# Designing a minibinder against ribonuclease VapC

The target is ribonuclease VapC from Pseudomonadota.

Target sequence: MTLVVDASVACKWFIAEANTADAEALLVGGSLLLAPDLIVPEVCNVACLKLRRGEIASDQAAAMVDGLPDLFDELVPSVQLAGRAFAIASTLAHPAYDCFYLALAELRGMRLVTADRRLLGRLARTPWARLLVDLGNGAIGTS

Starting binder sequence: DDRELFERAIDLYESLSDSEEDSNREHLSFFLIMVAVKRLMKRREREKAKAVLREYIRFIRRYGSGEESRRRIRKLERLLERIDRED

A model of the two together, with the target as the first chain:
């Protein structure tokens, strides 16, 4: 099984938070993991913010930045997704960054695993809802 | 490199105390092992990836305690079994 993963899930690989066990299961569960390459600067920004706030240590932040790409089976160039991401963003009146993840899932016929409650709620009554998987739904990554 | 990541993962685990930060250190240790394993698998170094997993599992069994350690061992054992099957 192949899944698109967003930053809300990927950050749980480095930072012990709610649903950390479910995020760990994705890493070991045999699914191939994809993301748009913009996930890298996105997670880097999270690391910077948490480091400044004293919420993580410097070696933890370094691991987030250095190790993240290796956990993905493919990081898809965002330039390949931009046209479709823009069209989705325009239709939804929604920030474009989230729509790159939706564009990848749509173009590859995959589901997007997310822990972002705002995104799940925002898309619940749209055609894109069927592409979403809530990380807390225990069924993904198991085999 | 993969050996350096493994040694960092072990060092993090060995630095555990009865403090509130132990969960973060265990979690980061697990992450570093997964980075090392994924790098080795991408380089088609399957025997090295399995060796890293076996060594880390042996280490957790010896020094780990509690339900989270047992859950991680089970996850890593399933991964090791899958890699073996795909040989």
């Amino acid at each position: 099984m192949t899944l698109v993963v967003d930053a809300s899930v990927a950050c749980k690989w480095f930072i012990a938070e709610a649903n950390t066990a479910d995020a760990e299961a994705l890493l070991v569960g045999g699914s191939l993991l994809l993301a748009p390459d913009l996930i890298v600067p996105e997670v880097c920004n999270v690391a910077c913010l948490k480091l400044r706030r004293g919420e993580i240590a410097s070696d933890q932040a370094a691991a987030m930045v250095d190790g993240l790409p290796d956990l993905f089976d493919e990081l898809v160039p965002s330039v390949q997704l931009a046209g479709r991401a823009f069209a989705i963003a325009s239709t939804l009146a929604h920030p474009a960054y989230d729509c790159f993840y939706l564009a990848l899932a749509e173009l590859r016929g995959m589901r997007l695993v997310t822990a972002d409650r705002r995104l799940l709620g925002r898309l619940a009554r749209t055609p894109w809802a069927r592409l979403l998987v809530d990380l807390g739904n225990g069924a993904i990554g198991t085999s | 490199d993969d050996r350096e990541l493994f040694e960092r993962a072990i060092d993090l685990y060995e630095s555990l105390s009865d403090s509130e930060e132990d969960s973060n250190r265990e979690h980061l240790s697990f992450f570093l092992i997964m980075v090392a394993v994924k790098r080795l698998m991408k380089r088609r170094e399957r025997e090295k990836a399995k060796a890293v997993l076996r060594e880390y599992i042996r280490f957790i069994r010896r020094y780990g305690s509690g339900e989270e350690s047992r859950r991680r061992i089970r996850k890593l054992e399933r991964l090791l079994e899958r890699i073996d099957r795909e040989d």

All structures and binding outcomes described here are computed rather than measured.

## Round 1

The predicted verdict on Lys38Gln/Arg39Pro/Lys75His/Arg82Tyr is a much poorer binder than the starting design, which remains the current lead. The variant cannot be placed reliably on the target. Originally, binder Arg39 and Lys75 form salt bridges with target Asp70 and Glu24, respectively, and binder Arg82 hydrogen-bonds to the backbone of target Val28. Removing positive charges and putting proline into helix 2 could both hurt.

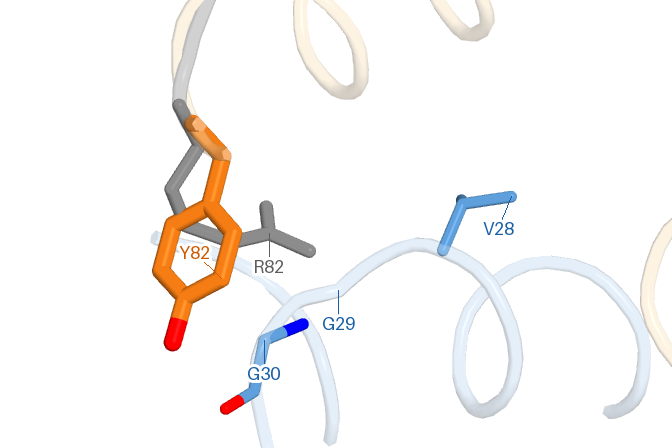
Arg82Tyr, with the variant laid onto the earlier pose, shows the old side chain in gray, the new in orange, and target Val28, Gly29 and Gly30 in blue. Throughout, dashed lines are the polar contacts of just the one model drawn; the text follows the consensus of the predictions, so the two can differ.

## Round 2

The Ser23Trp/Phe31Gln/Lys42Trp/Arg82Met variant is expected to lose a great deal of affinity and is dropped. Its bound position is uncertain, so only the old contacts offer clues. Binder Phe31 lies against target Phe14, Ala63, Gly67 and Leu71, a nonpolar patch that probably suits glutamine poorly. Binder Lys42 and Arg82, both replaced, supply hydrogen bonds to the target backbone.

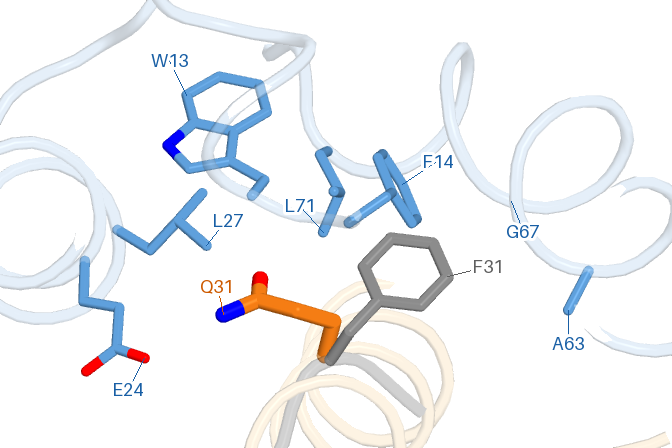
Phe31Gln is shown with target residues including Trp13, Phe14 and Leu71.

## Round 3

With Leu79Arg, the modelled complex appears less stable than that of the current lead, so leucine stays. Either side chain reaches from helix 4 to target Val28, but in the variant binder Arg82 loses its contact with target Gly30. A charged group may be a poor partner for the nonpolar valine.

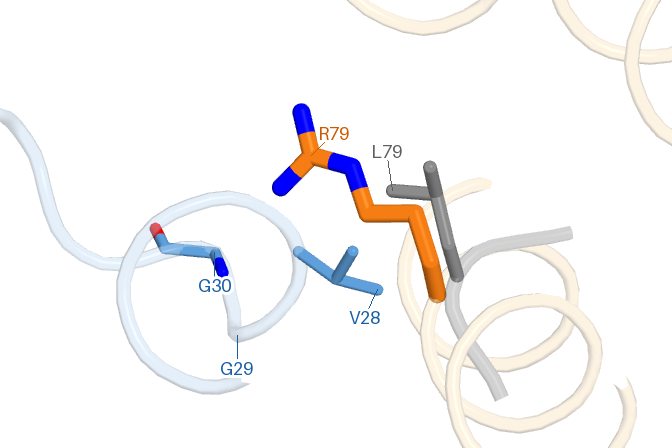
Leu79Arg is shown beside target Val28, Gly29 and Gly30.

## Round 4

Phe30His is predicted to render the binder less potent and is not kept. In helix 2, phenylalanine rests against target Glu24 and Val28, whereas the smaller, more polar histidine only grazes Glu24. Binder Lys75 also loses its bonds to target Ala21 and Glu24, suggesting that the phenyl ring supports neighboring contacts.

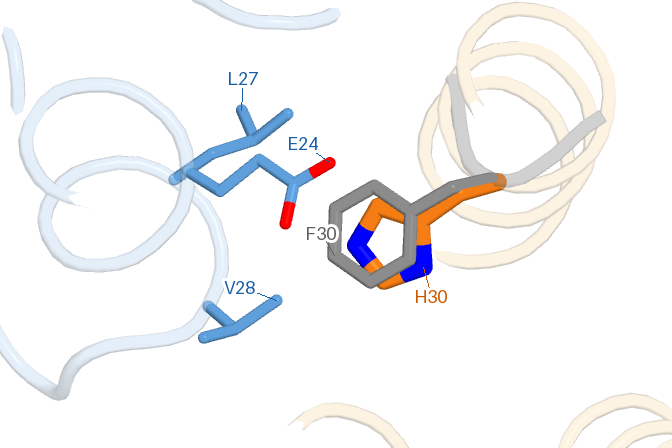
Phe30His is shown with target Glu24, Leu27 and Val28.

## Round 5

If we introduce His27Val, the prediction is much tighter binding, and this variant becomes the current lead. The histidine in helix 2 hydrogen-bonds to target Glu24 and the backbone of target Lys12 and Trp13. Valine gives up those bonds but still nestles against target Phe14, Ile15, Ala16 and Thr20.

Elsewhere, binder Phe31 gains contact with target Met64, and binder Lys38 and Arg39 gain hydrogen bonds to the backbone of target Leu27 and Asp66, respectively. A compact nonpolar side chain may let the helix seat better while avoiding the cost of stripping water from histidine.

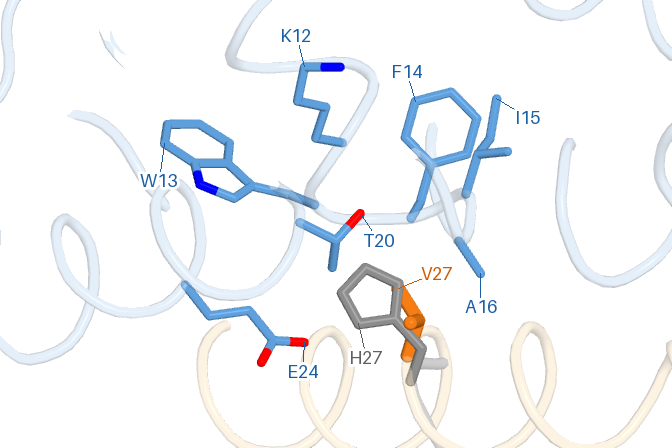
His27Val is shown with target Lys12 through Ala16, Thr20 and Glu24.

## Round 6

For Ser23Leu/Phe31Leu/Glu68Asp/Arg82Tyr, the computed verdict is an impaired binder, and the current lead stands. Binder Leu31 still touches target Trp13, Phe14 and Leu71 but lacks phenylalanine's reach to Ala63, Met64, Gly67 and Leu68. Binder Tyr82 also loses arginine's hold on target Val28 through Gly30. Either loss could contribute.

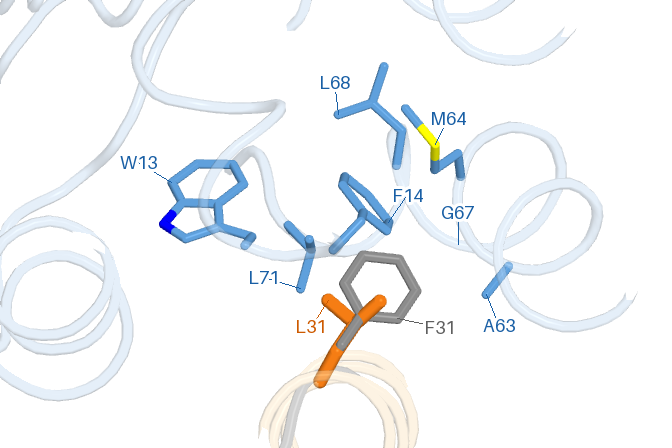
Phe31Leu is shown with target residues including Trp13, Phe14, Met64 and Leu71.

## Round 7

The Glu68Pro variant is expected to roughly match the affinity of the current lead and is not adopted. Binder Glu68, in helix 4, only brushes target Ala21, and proline makes no lasting contact. There seems to be little interaction here to lose.

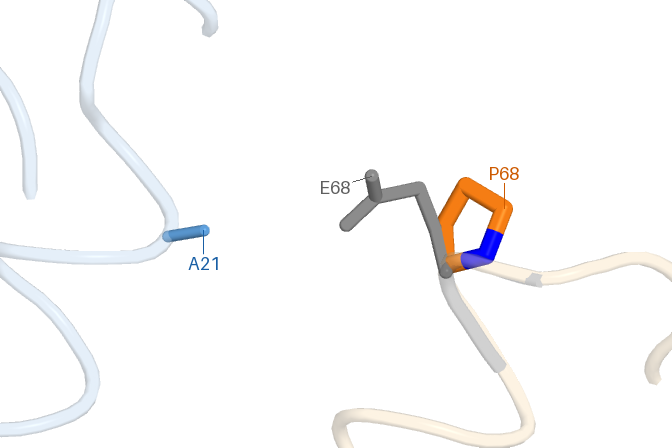
Glu68Pro is shown near target Ala21.

## Round 8

Carrying Phe30Val/Val35His/Arg39Asn/Arg72Met, the modelled complex appears far less stable, and the variant is discarded. Binder Arg39's salt bridges to target Asp66 and Asp70 disappear, as does binder Arg72's to target Glu24. Binder Val30 hardly reaches the target, and His35 lies against target Asp70 and Leu71 instead of Gly67 and Leu71. The whole binder also shifts, making the causes hard to separate.

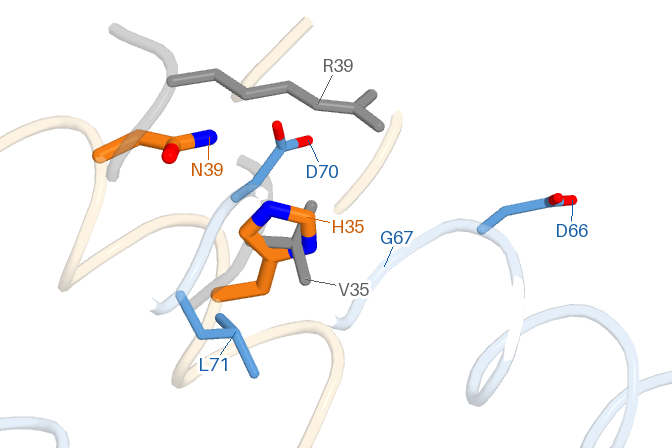
Val35His and Arg39Asn are shown with target Asp66, Gly67, Asp70 and Leu71.

## Round 9

Val27Ala/Leu28Ile/Met34Leu/Lys75Glu lowers the predicted binding strength and is set aside. Binder Ala27 loses valine's packing, while binder Glu75 puts a negative charge beside target Glu24, where lysine offered a salt bridge. Binder Ile28 and Leu34 keep their predecessors' partners, so lost packing and repulsion are the likelier explanations.

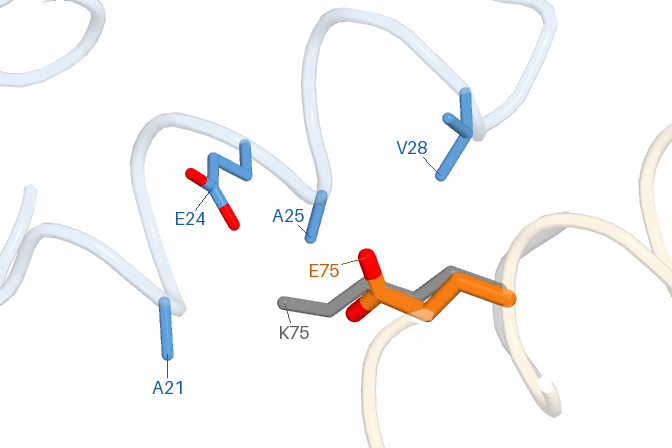
Lys75Glu is shown with target Ala21, Glu24, Ala25 and Val28.

## Round 10

If we introduce Arg72Phe, we see looser predicted binding, so arginine stays. Its salt bridge from helix 4 to target Glu24 gives way to a glancing contact, and binder Lys75 loses its hydrogen bond to target Ala21. The acidic target residue probably favors a polar partner at this position.

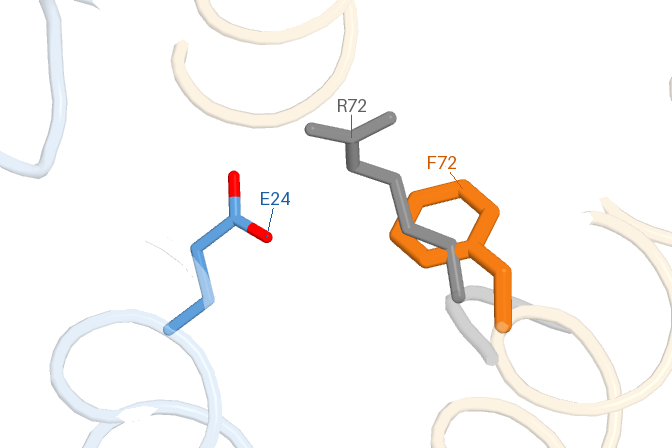
Arg72Phe is shown beside target Glu24.

## Round 11

The predicted verdict on Lys38Ile is a weaker binder, and it is not carried forward. Isoleucine preserves the contact from helix 2 to target Leu71, but its side chain cannot donate lysine's hydrogen bond to the backbone of target Leu27. That bond may help position the helix, since binder Phe30 and Phe31 also lose some packing.

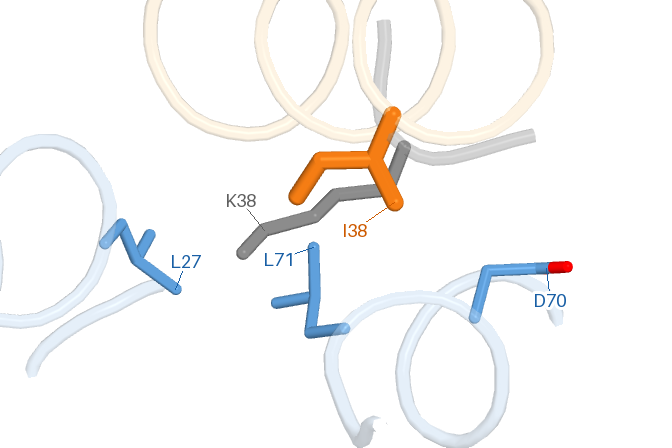
Lys38Ile is shown with target Leu27, Asp70 and Leu71.

## Round 12

The Arg39Leu/Lys42Leu/Arg72Asp/Lys75Ala variant is expected to lose affinity sharply, leaving the current lead in place. These binder positions give up salt bridges to target Glu24, Asp66 and Asp70, along with backbone hydrogen bonds that include those from binder Lys42 to target Asp70 and Phe72. Binder Asp72 also faces the like charge of target Glu24. Together, the mutations probably spoil the match to an acidic surface.

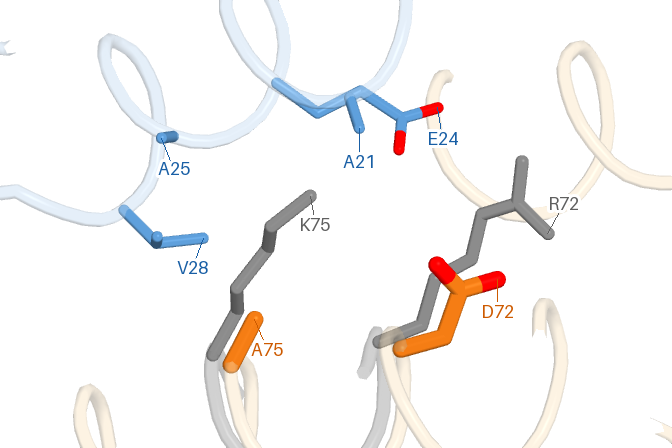
Lys75Ala and Arg72Asp are shown with target Ala21, Glu24, Ala25 and Val28.

## Round 13

With Phe30Leu, the computed complex appears less stable, so phenylalanine is retained. Leucine touches the same target residues, Glu24 and Val28, so its own contacts do not explain the result. The effect may be indirect: binder Lys38 and Arg39 lose hydrogen bonds to the target backbone, and binder Lys75 loses its salt bridge.

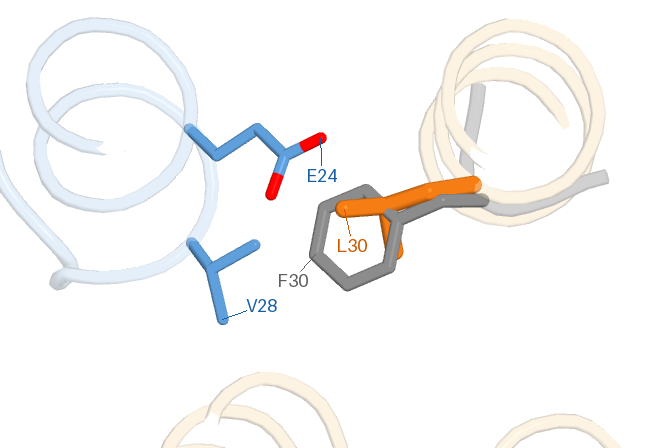
Phe30Leu is shown with target Glu24 and Val28.

## Round 14

Arg8Lys leaves predicted binding strength about the same, and the current lead is unchanged. The arginine in helix 1 only skims target Asp59 and Ala63, and lysine finds no consistent partner. Exchanging positive residues at the periphery apparently matters little here.

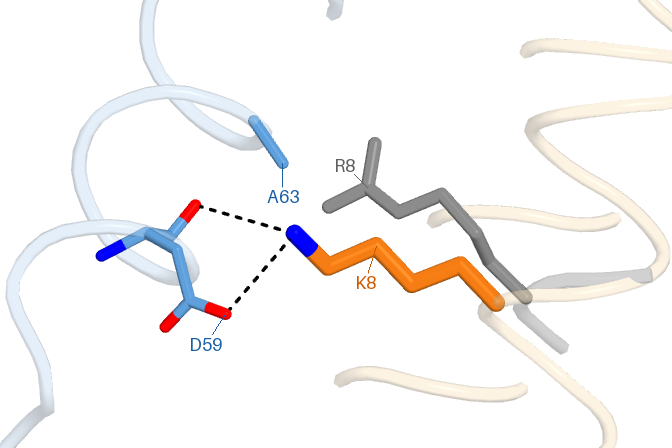
Arg8Lys is shown with target Asp59 and Ala63.

## Round 15

Introducing Phe30Leu/Lys42Glu/Arg72Trp/Leu76Ile gives much looser predicted binding, and the set is dropped. Binder Trp72 lies against target Glu24 and Val28 but forfeits arginine's salt bridge. Binder Glu42 loses lysine's hydrogen bonds to the backbone of target Asp70 and Phe72, consistent with a carboxylate being unable to donate them. Phe30Leu is already unfavorable alone, and these losses plausibly add to its cost.

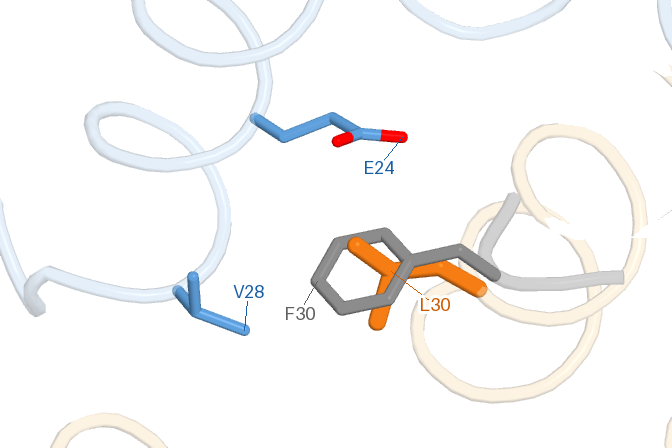
Phe30Leu in this combination is shown with target Glu24 and Val28.

## Round 16

The Phe31Glu/Leu32Gln/Arg39Lys/Leu79Tyr variant is predicted to suffer a large loss of affinity and is discarded. Of the broad patch that binder Phe31 covers, glutamate retains only target Phe14, and a charge on this greasy surface is probably costly. Binder Lys39 keeps the salt bridge to target Asp70 but not Asp66, while binder Val27 loses its packing against target Phe14 and Ile15.

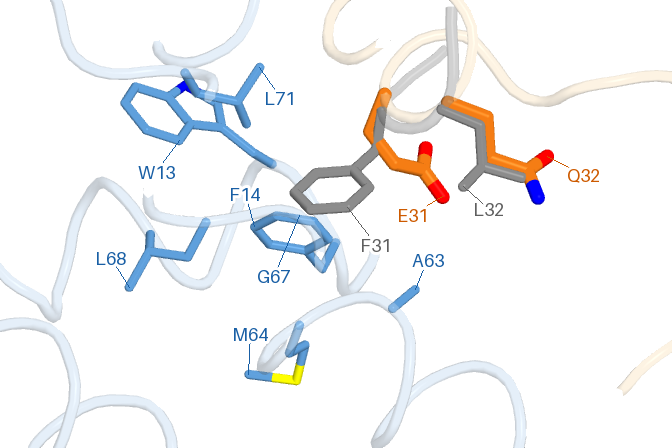
Phe31Glu and Leu32Gln are shown with target residues including Phe14, Ala63, Met64 and Leu71.

## Round 17

Carrying Asn24Gln/Arg72His/Lys75Tyr/Arg78Gln, the modelled complex appears more stable, and this variant becomes the current lead. In helix 4, Tyr75 keeps the hydrogen bond to the backbone of target Ala21 and lies across target Glu24, Ala25 and Val28. Binder His72 touches and hydrogen-bonds to target Glu24. Both binder positions surrender their salt bridges to that glutamate, but binder Arg71 now supplies one.

In helix 2, Gln24 keeps a hydrogen bond to the backbone of target Ala16 and trades contact with target Gln60 for Ile15. Binder position 78 has no stable partner before or after. Added packing with preserved polar bonding may explain the gain, though no single mutation can be credited.

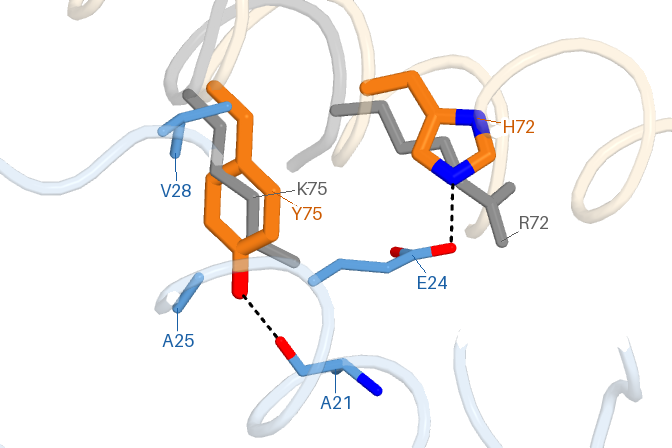
Lys75Tyr and Arg72His are shown with target Ala21, Glu24, Ala25 and Val28.

## Round 18

Leu28Phe/Leu32Ile/Lys38Tyr/Arg71Ile is predicted to render the binder far less potent and is not kept. No dependable bound arrangement emerges. In the current lead, binder Arg71 pairs with target Glu24, binder Lys38 bonds to the backbone of target Leu27, and binder Leu28 touches target Gln60. Removing those polar links while adding bulky rings could disrupt the fit.

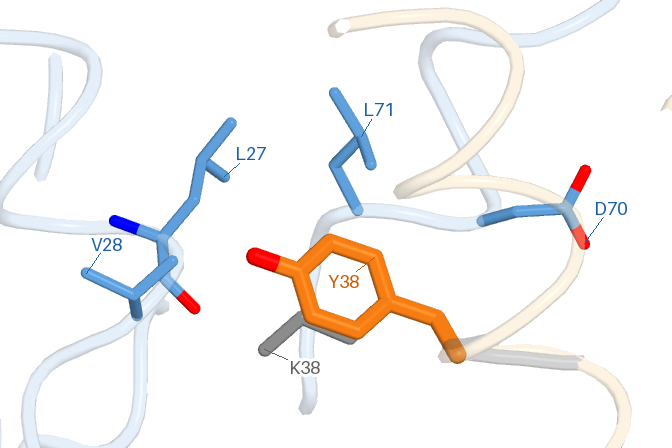
Lys38Tyr, with the variant laid onto the earlier pose, is shown with target Leu27, Val28, Asp70 and Leu71.

## Round 19

If we introduce Leu79Tyr, predicted binding holds about steady, and the current lead stays. Tyrosine rests against target Val28 as leucine does. Given the result with arginine, this helix 4 position seems to accept an uncharged ring more readily than a positive charge.

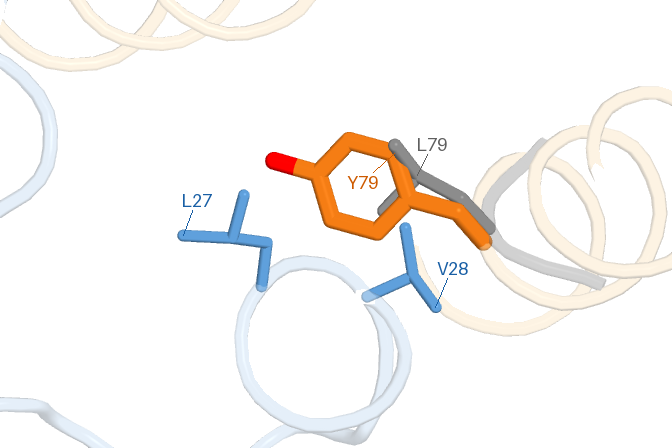
Leu79Tyr is shown with target Leu27 and Val28.

## The final design

The best design overall comes from round 17 and carries Asn24Gln/His27Val/Arg72His/Lys75Tyr/Arg78Gln. It is predicted to bind far better than the starting design, and its interface is modelled with confidence.

Final binder sequence: DDRELFERAIDLYESLSDSEEDSQREVLSFFLIMVAVKRLMKRREREKAKAVLREYIRFIRRYGSGEESRRHIRYLEQLLERIDRED

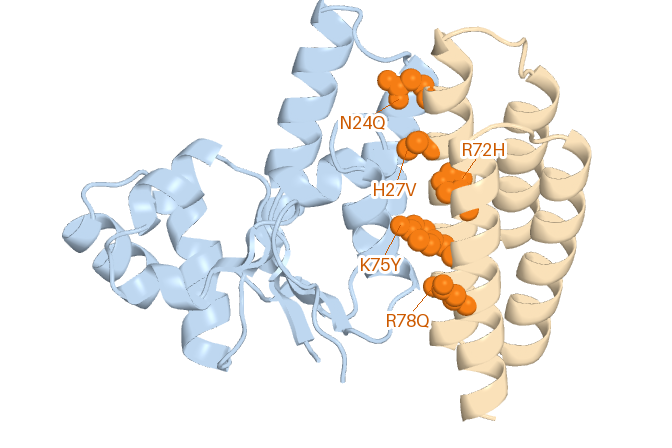
The final complex is shown with the target in pale blue, the binder in pale orange, and side chains that differ from the start as orange spheres.

## What this target wants from a binder

The predictions favor a nonpolar center on binder helix 2. The clearest evidence supports valine at position 27, against target Phe14, Ala16 and Thr20, and phenylalanine at 30, where histidine and leucine each fall short. Binder Phe31 covers the patch around target Trp13, Phe14 and Leu71, although its replacements appear only in combinations. Binder Leu28, Met34 and Val35 extend the packing.

Around this center, the predictions favor hydrogen-bond donors and positive charge: binder Lys38 and Lys42 for the target backbone, and Arg39 for target Asp70. On helix 4, they favor Arg71, His72 and Tyr75 together around target Glu24, with leucine or tyrosine at binder position 79 against target Val28.

They disfavor purely nonpolar replacements at binder positions 38 and 72, and arginine at 79. Combined mutations also suggest avoiding acidic side chains near target Glu24, smaller or polar ones at binder position 31, and proline at binder position 39.